The target is a putative gamma-glutamylcyclotransferase from Panicoideae.

Target sequence: MNRKPLWLVLFTGHCRFSLRGRVYPAILPVPGHAVNGKVFKGLTDRELHVFDLFEDEEYVKKTVEVSLADTSEKSLVYAYIWANEGDPDLYGEWDYEEWRKVHLKEYLEMTREFMEELGQF

Starting minibinder sequence: MSEKERAKELLEEAERARRRSASSSSPVLVISAAASGASSIAKALILIQMAWKVAQEALGEKVSVDFIEDYIRSYFDDEEEFELVKSQLEKAE

Modelled complex:
Amino acid sequence: MNRKPLWLVLFTGHCRFSLRGRVYPAILPVPGHAVNGKVFKGLTDRELHVFDLFEDEEYVKKTVEVSLADTSEKSLVYAYIWANEGDPDLYGEWDYEEWRKVHLKEYLEMTREFMEELGQF
Amino acid sequence: MSEKERAKELLEEAERARRRSASSSSPVLVISAAASGASSIAKALILIQMAWKVAQEALGEKVSVDFIEDYIRSYFDDEEEFELVKSQLEKAE
């Protein structure tokens, strides 16, 4: 039974940053760093288009190489990378557990509102 | 069969159709920009809402979030993430 539509991956050569004034992080290339991630498998063109709309123009969709967490096999996937490498709003290293306590609920509310506005079209 | 079982079967059929559509084009996997974190949870919510809308259109009626609970759980191992996503879907109901 195929229960999970997700792969767990390691995305090397990148780091995840906090953004001043935003409730979401940004990923950029940084040698010597890696990000643990999840890959959504089997997206339709429509689903990918909705993701592109959600990420908007602050991120650039790029084809990148990741390593599967369980097999170390390499795969090419799309990733949303922060568009402005020199952005002064970038800082630190993003902490999921702290972000989760403070921002997760608000971020999911934003996401639901995005979907409600999209469905009205 | 019950409404829950019918909704579950339609969601599973929608998922199979999604996989066929993706494999008829170059297979592309999407990584969340916010690994193990914010963006993957939000993207799961997006995908769940899209599948839920498809199931409701196929049935011609509203489908309660309770009917799709197992489908929601398929995206999450973390109970808090699941509960928050389910709560947002209930607000959209």

All structures and binding outcomes here are computed predictions, not experimental measurements.

## Variant 1: I31→M and I46→L

With I31→M and I46→L, predicted binding stays about level with the template, the best design so far and at this point the starting one. Binder loop residue 31 trades a glancing touch on target F11 for packing against V39 and V77. In the binder's second helix, L46 keeps isoleucine's hydrophobic partners and adds target F114. Neither substitution is kept.

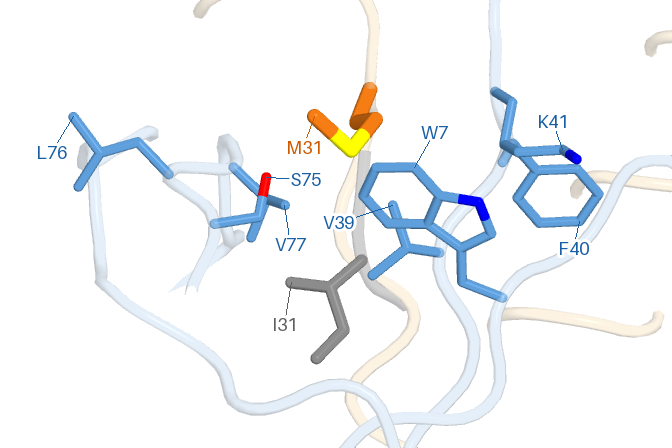
I31→M near target V39 and V77, with the old binder overlaid on the new pose, the old side chain gray, the new orange and target residues blue. Throughout, dashed lines are the polar contacts of just the one model drawn; the text goes by what most predictions agree on, which may be fewer bonds.

## Variant 2: A33→I and K43→Y

A33→I and K43→Y on the binder raise predicted binding. Alanine only grazed target R16, whereas I33 packs against target L43, F51, Y78 and Y80 and pairs its backbone with F40. Binder Y43 keeps lysine's aromatic neighbors and replaces the salt bridge to target E55 with a hydrogen bond. Both plausibly suit this aromatic patch, though their contributions cannot be separated. This becomes the template.

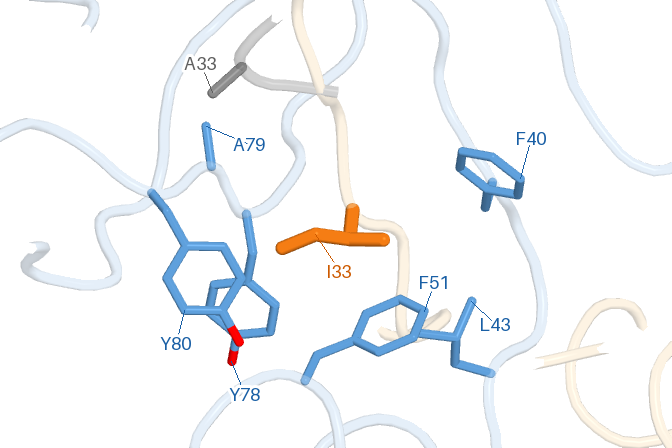
A33→I, overlaid, among target F40, L43, F51, Y78 and Y80.

## Variant 3: A34→E and Q88→R

The predicted verdict on A34→E and Q88→R is greatly reduced binding. Binder residue 34 leaves target F11, V39 and Y78 for R16, the pose shifts, and binder I31 loses its backbone hydrogen bonds to target G42 and L43. A charge probably fits poorly in alanine's nonpolar site. Binder R88 gains a salt bridge to target E109 but gives up glutamine's packing.

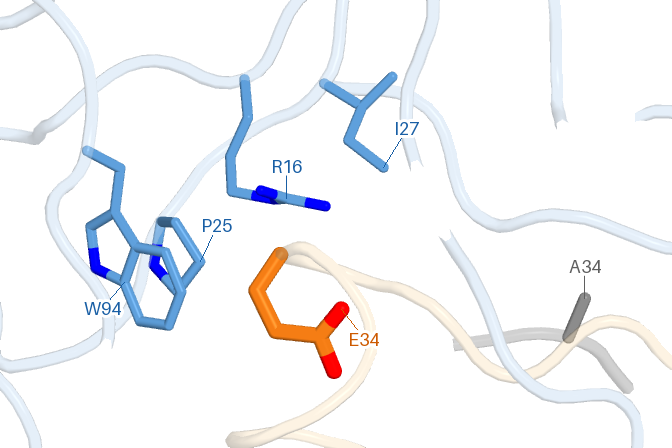
A34→E, overlaid, near target R16, P25, I27 and W94.

## Variant 4: S32→M and M50→K

With S32→M and M50→K, the binder's modeled hold loosens. Binder M32 takes up target F40, L43, Y78 and Y80, the partners of I33 in the template, suggesting that the strand slips out of register. Binder I31 again loses its backbone bonds. Binder K50 forms a salt bridge with target E47 but sacrifices packing against R46, E47 and V50.

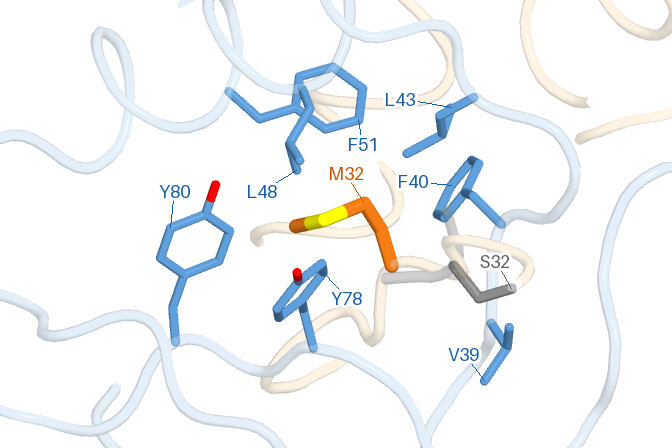
S32→M among target F40, L43, L48, Y78 and Y80.

## Variant 5: A34→E and S36→Y

Modeling suggests that, upon A34→E and S36→Y, the binder loses affinity. E34 again abandons target F11, V39 and Y78, and Y36 gives up serine's hydrogen bonds to target R16 and N36. Both settle against target Y96 in a shifted pose. The repeated shift casts suspicion on glutamate, although it is never tested alone.

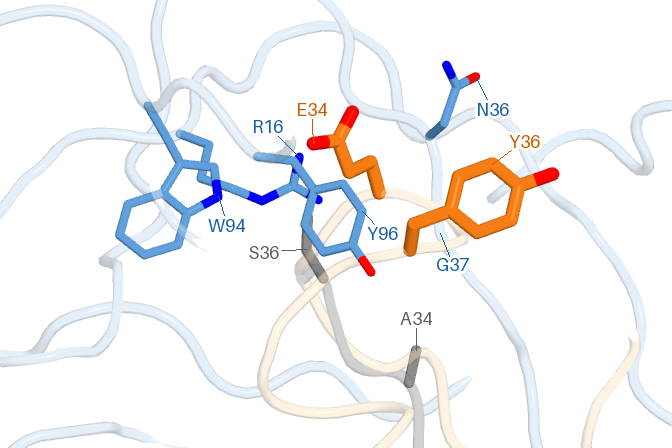
A34→E and S36→Y, overlaid, near target R16, N36 and Y96.

## Variant 6: I33→Y and L47→F

Within the binder, I33→Y and L47→F sharply decrease predicted affinity. Residue 33 leaves its pocket for target P25 and Y59 as the pose shifts. Binder F47 keeps leucine's partners and adds target L43, so the likelier problem is a tyrosine too bulky for isoleucine's place.

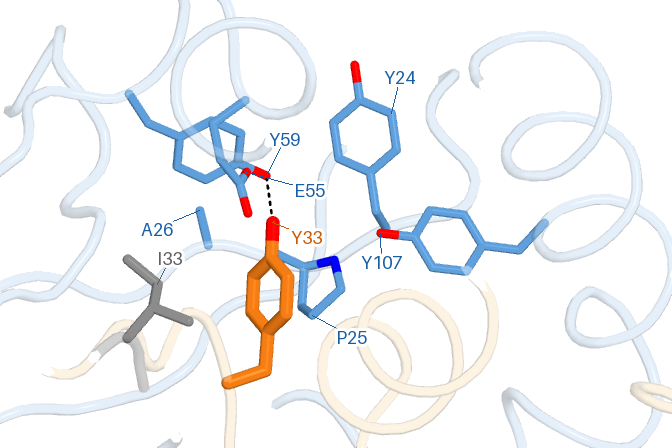
I33→Y, overlaid, near target P25 and Y59.

## Variant 7: S21→R and A38→P

For S21→R and A38→P, predicted binding improves on the template. Serine scarcely reached target G42, while R21 hydrogen-bonds to its backbone and packs against G42 and T44. Binder P38 keeps target W94, W99 and Y107, adding P25 and a backbone hydrogen bond to Y107. Proline suits helix starts and aromatic neighbors, but either substitution could supply the gain. Both join the template.

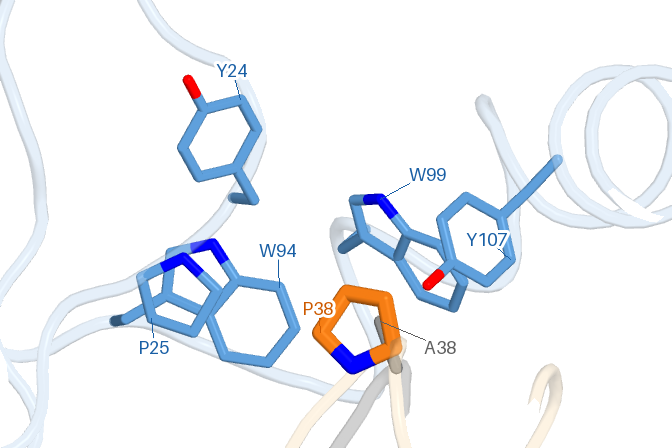
A38→P among target P25, W94, W99 and Y107.

## Variant 8: D77→E and A92→L

D77→E and A92→L on the binder leave predicted binding essentially flat. Residue 77 goes from no stable contact to brushing target R3, and L92 adds target E116 to alanine's contact with R112. Leucine probably gains little between charged side chains. The template stands.

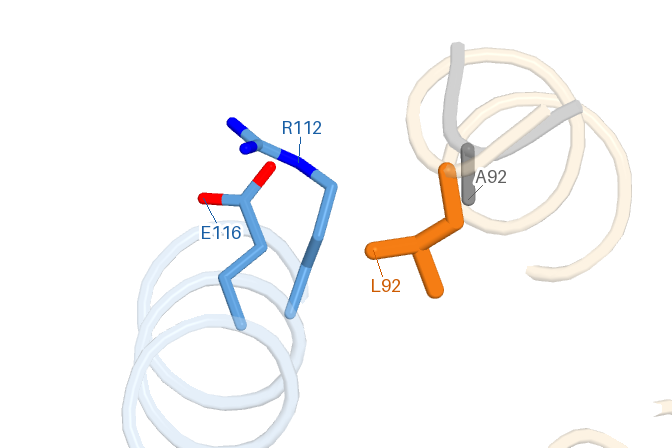
A92→L beside target R112 and E116.

## Variant 9: A34→V and S36→T

The computed verdict on A34→V and S36→T is roughly unchanged binding. V34 preserves backbone pairing with target Y78 and extends its packing to G37, V66, V77 and A79. Binder T36 adds target V35 but loses serine's side-chain hydrogen bonds to R16 and N36. Gains and losses may cancel, and neither substitution is kept.

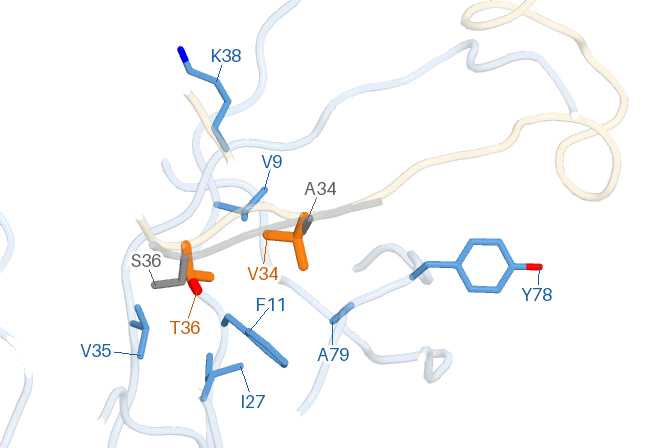
A34→V and S36→T near target F11, I27, V35, Y78 and A79.

## Variant 10: R18→K and I33→N

With R18→K and I33→N, the binder's predicted hold loosens greatly. K18 keeps arginine's packing and salt bridge to target E47, losing the hydrogen bond to G42. N33 has no lasting target contact, and binder I31 loses its backbone bonds. The likely main cost is offering a polar amide to a hydrophobic pocket.

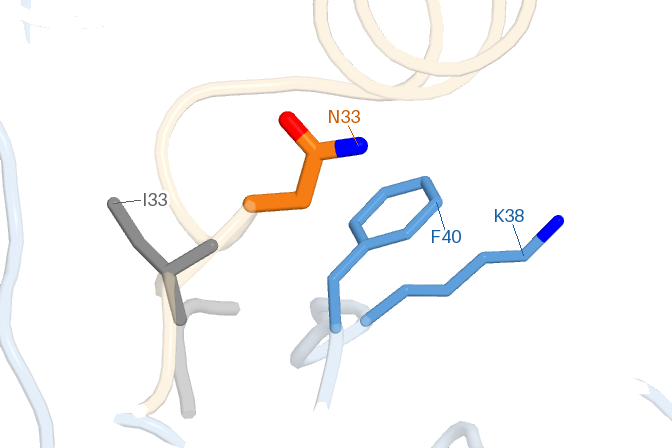
I33→N, overlaid, near target K38 and F40.

## Variant 11: I46→W and Y71→W

Modeling suggests that, upon I46→W and Y71→W, the binder loses much of its affinity. W46 adds target V50, F114 and a hydrogen bond to T111, but neighboring binder A42, Y43 and L45 lose packing against target F54, E55 and L108, respectively. The large ring may wedge the helix away. Binder W71 also loses tyrosine's contact with target K4.

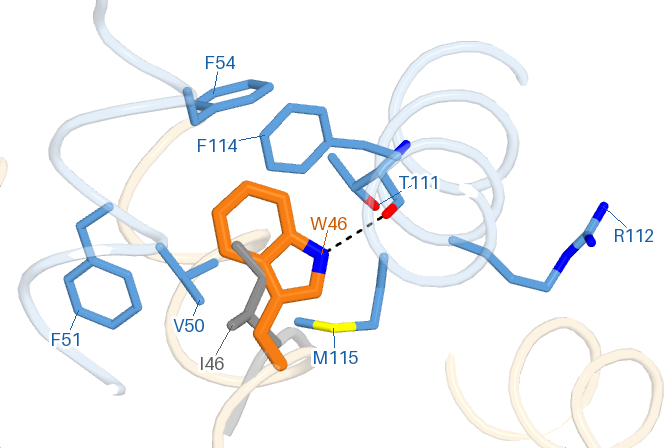
I46→W among target F51, F54, T111, F114 and M115.

## Variant 12: M50→Y and E81→W

Within the binder, M50→Y and E81→W decrease computed affinity. Y50 retains target R46 but loses E47, V50 and F121, perhaps because a rigid ring follows this surface less well than methionine. Binder W81 adds target L104 at the expense of the salt bridge to R100.

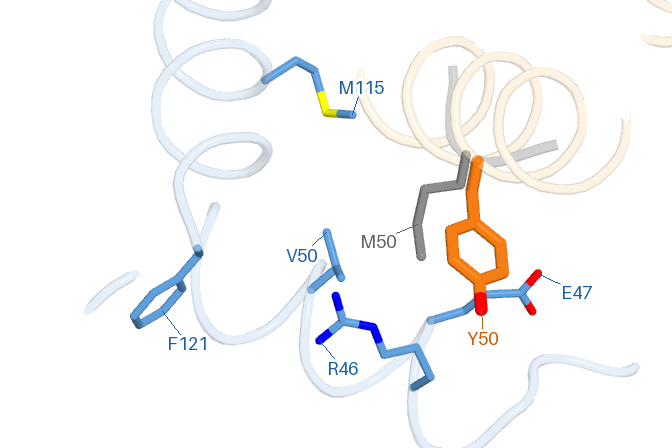
M50→Y near target R46, E47, V50 and F121.

## Variant 13: A34→V and D77→E

For A34→V and D77→E, predicted binding remains about that of the template. V34 again broadens its hydrophobic packing, and E77 now forms a salt bridge with target K4. Binder S36 and S40 lose some packing, though the contacts do not clearly explain the absent gain. The template stays.

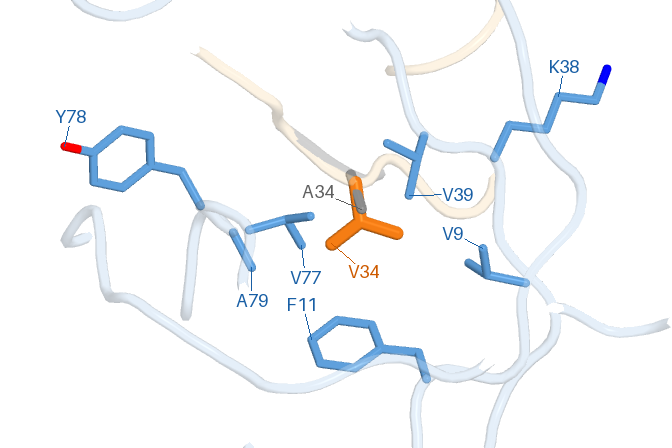
A34→V among target F11, V39, V77, Y78 and A79.

## Variant 14: R18→V and A34→G

R18→V and A34→G on the binder send predicted binding far down. V18 loses arginine's contacts with target P5, G42 and E47. Binder G34 loses target F11 and V39, and pairs with N36 instead of Y78 in a shifted pose. Removing a charged anchor and making the strand more flexible could each contribute.

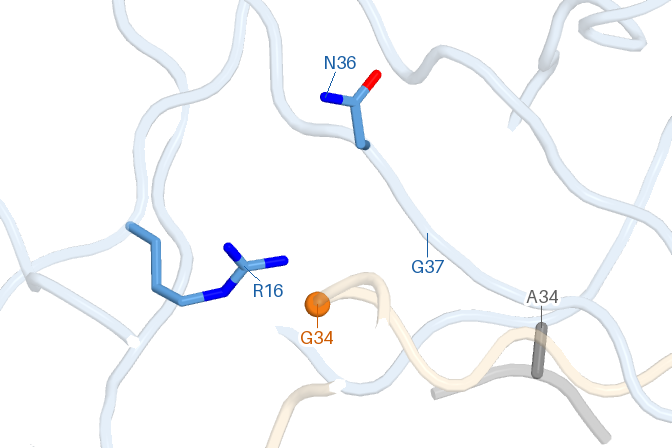
A34→G, overlaid, near target R16, N36 and G37.

## Variant 15: I33→V and A44→V

The modeled verdict on I33→V and A44→V is essentially unchanged binding. V33 loses target Y78 but keeps backbone pairing with F40 and packing against L43, F51 and Y80. Binder V44 firms up a marginal contact with target F40. A smaller branched residue seems adequate at 33, but neither substitution is adopted.

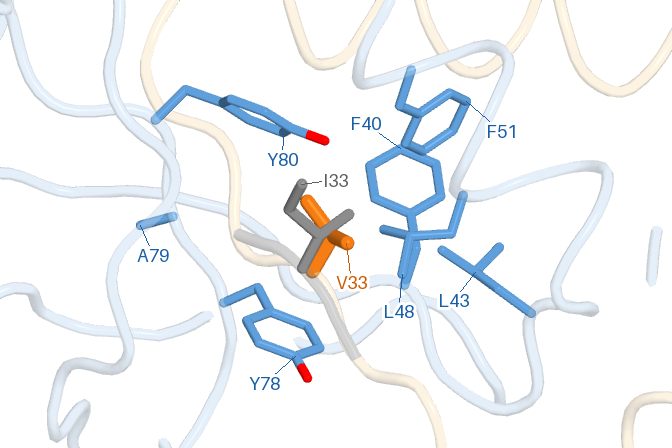
I33→V among target F40, L43, F51 and Y80.

## Variant 16: Y71→I and E81→W

With Y71→I and E81→W, the binder's predicted hold loosens. Residue 71 loses target K4, and W81 again exchanges the salt bridge to target R100 for packing against L104. As in variant 12, binder I41 loses target L104 and L108, suggesting that W81 disturbs nearby packing, though its effect is not isolated.

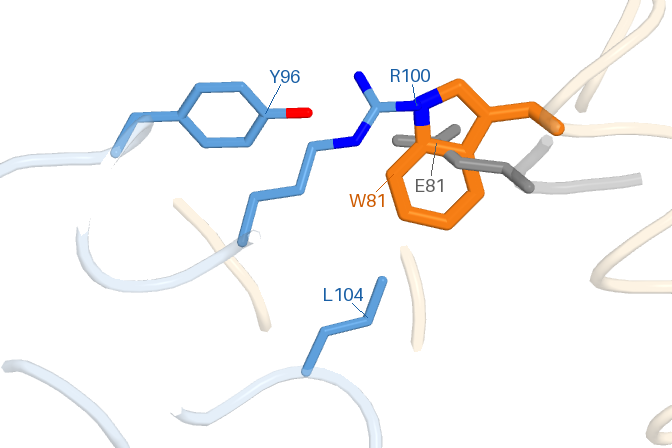
E81→W near target Y96, R100 and L104.

## The resulting design

The best design overall is variant 7, which carries S21→R, A33→I, A38→P and K43→Y and is predicted to bind better than the start.

Final sequence: MSEKERAKELLEEAERARRRRASSSSPVLVISIAASGPSSIAYALILIQMAWKVAQEALGEKVSVDFIEDYIRSYFDDEEEFELVKSQLEKAE

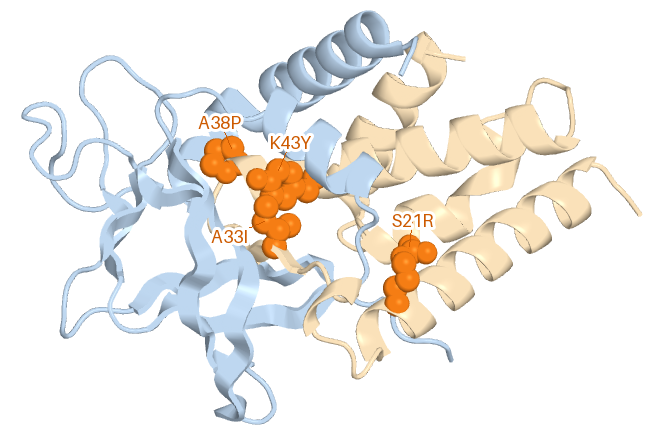
The final complex, with the target pale blue, the binder pale orange and side chains that differ from the start as orange spheres.

## What this target wants

The predictions favor a binder whose residues 31 to 35 pair with the target backbone at K38, F40, G42, L43 and Y78. They prefer isoleucine or valine at binder position 33 and alanine or valine at 34.

Along the binder's second helix, they favor proline at 38 against target W94, W99 and Y107, tyrosine at 43 beside target F40 and E55, isoleucine or leucine at 46, and flexible methionine at 50. Around this core, they favor binder arginines at 18 and 21 reaching target G42, tyrosine at 71 against target K4, and glutamate at 81 facing target R100.

Because substitutions come in pairs, these individual preferences remain inferences. The predictions argue against methionine at binder position 32, tyrosine or asparagine at 33, glutamate or glycine at 34, lysine or tyrosine at 50, and tryptophan at 46 or 81. Above all, they favor preserving the strand pairing and neighboring helix packing over adding contacts at any single position.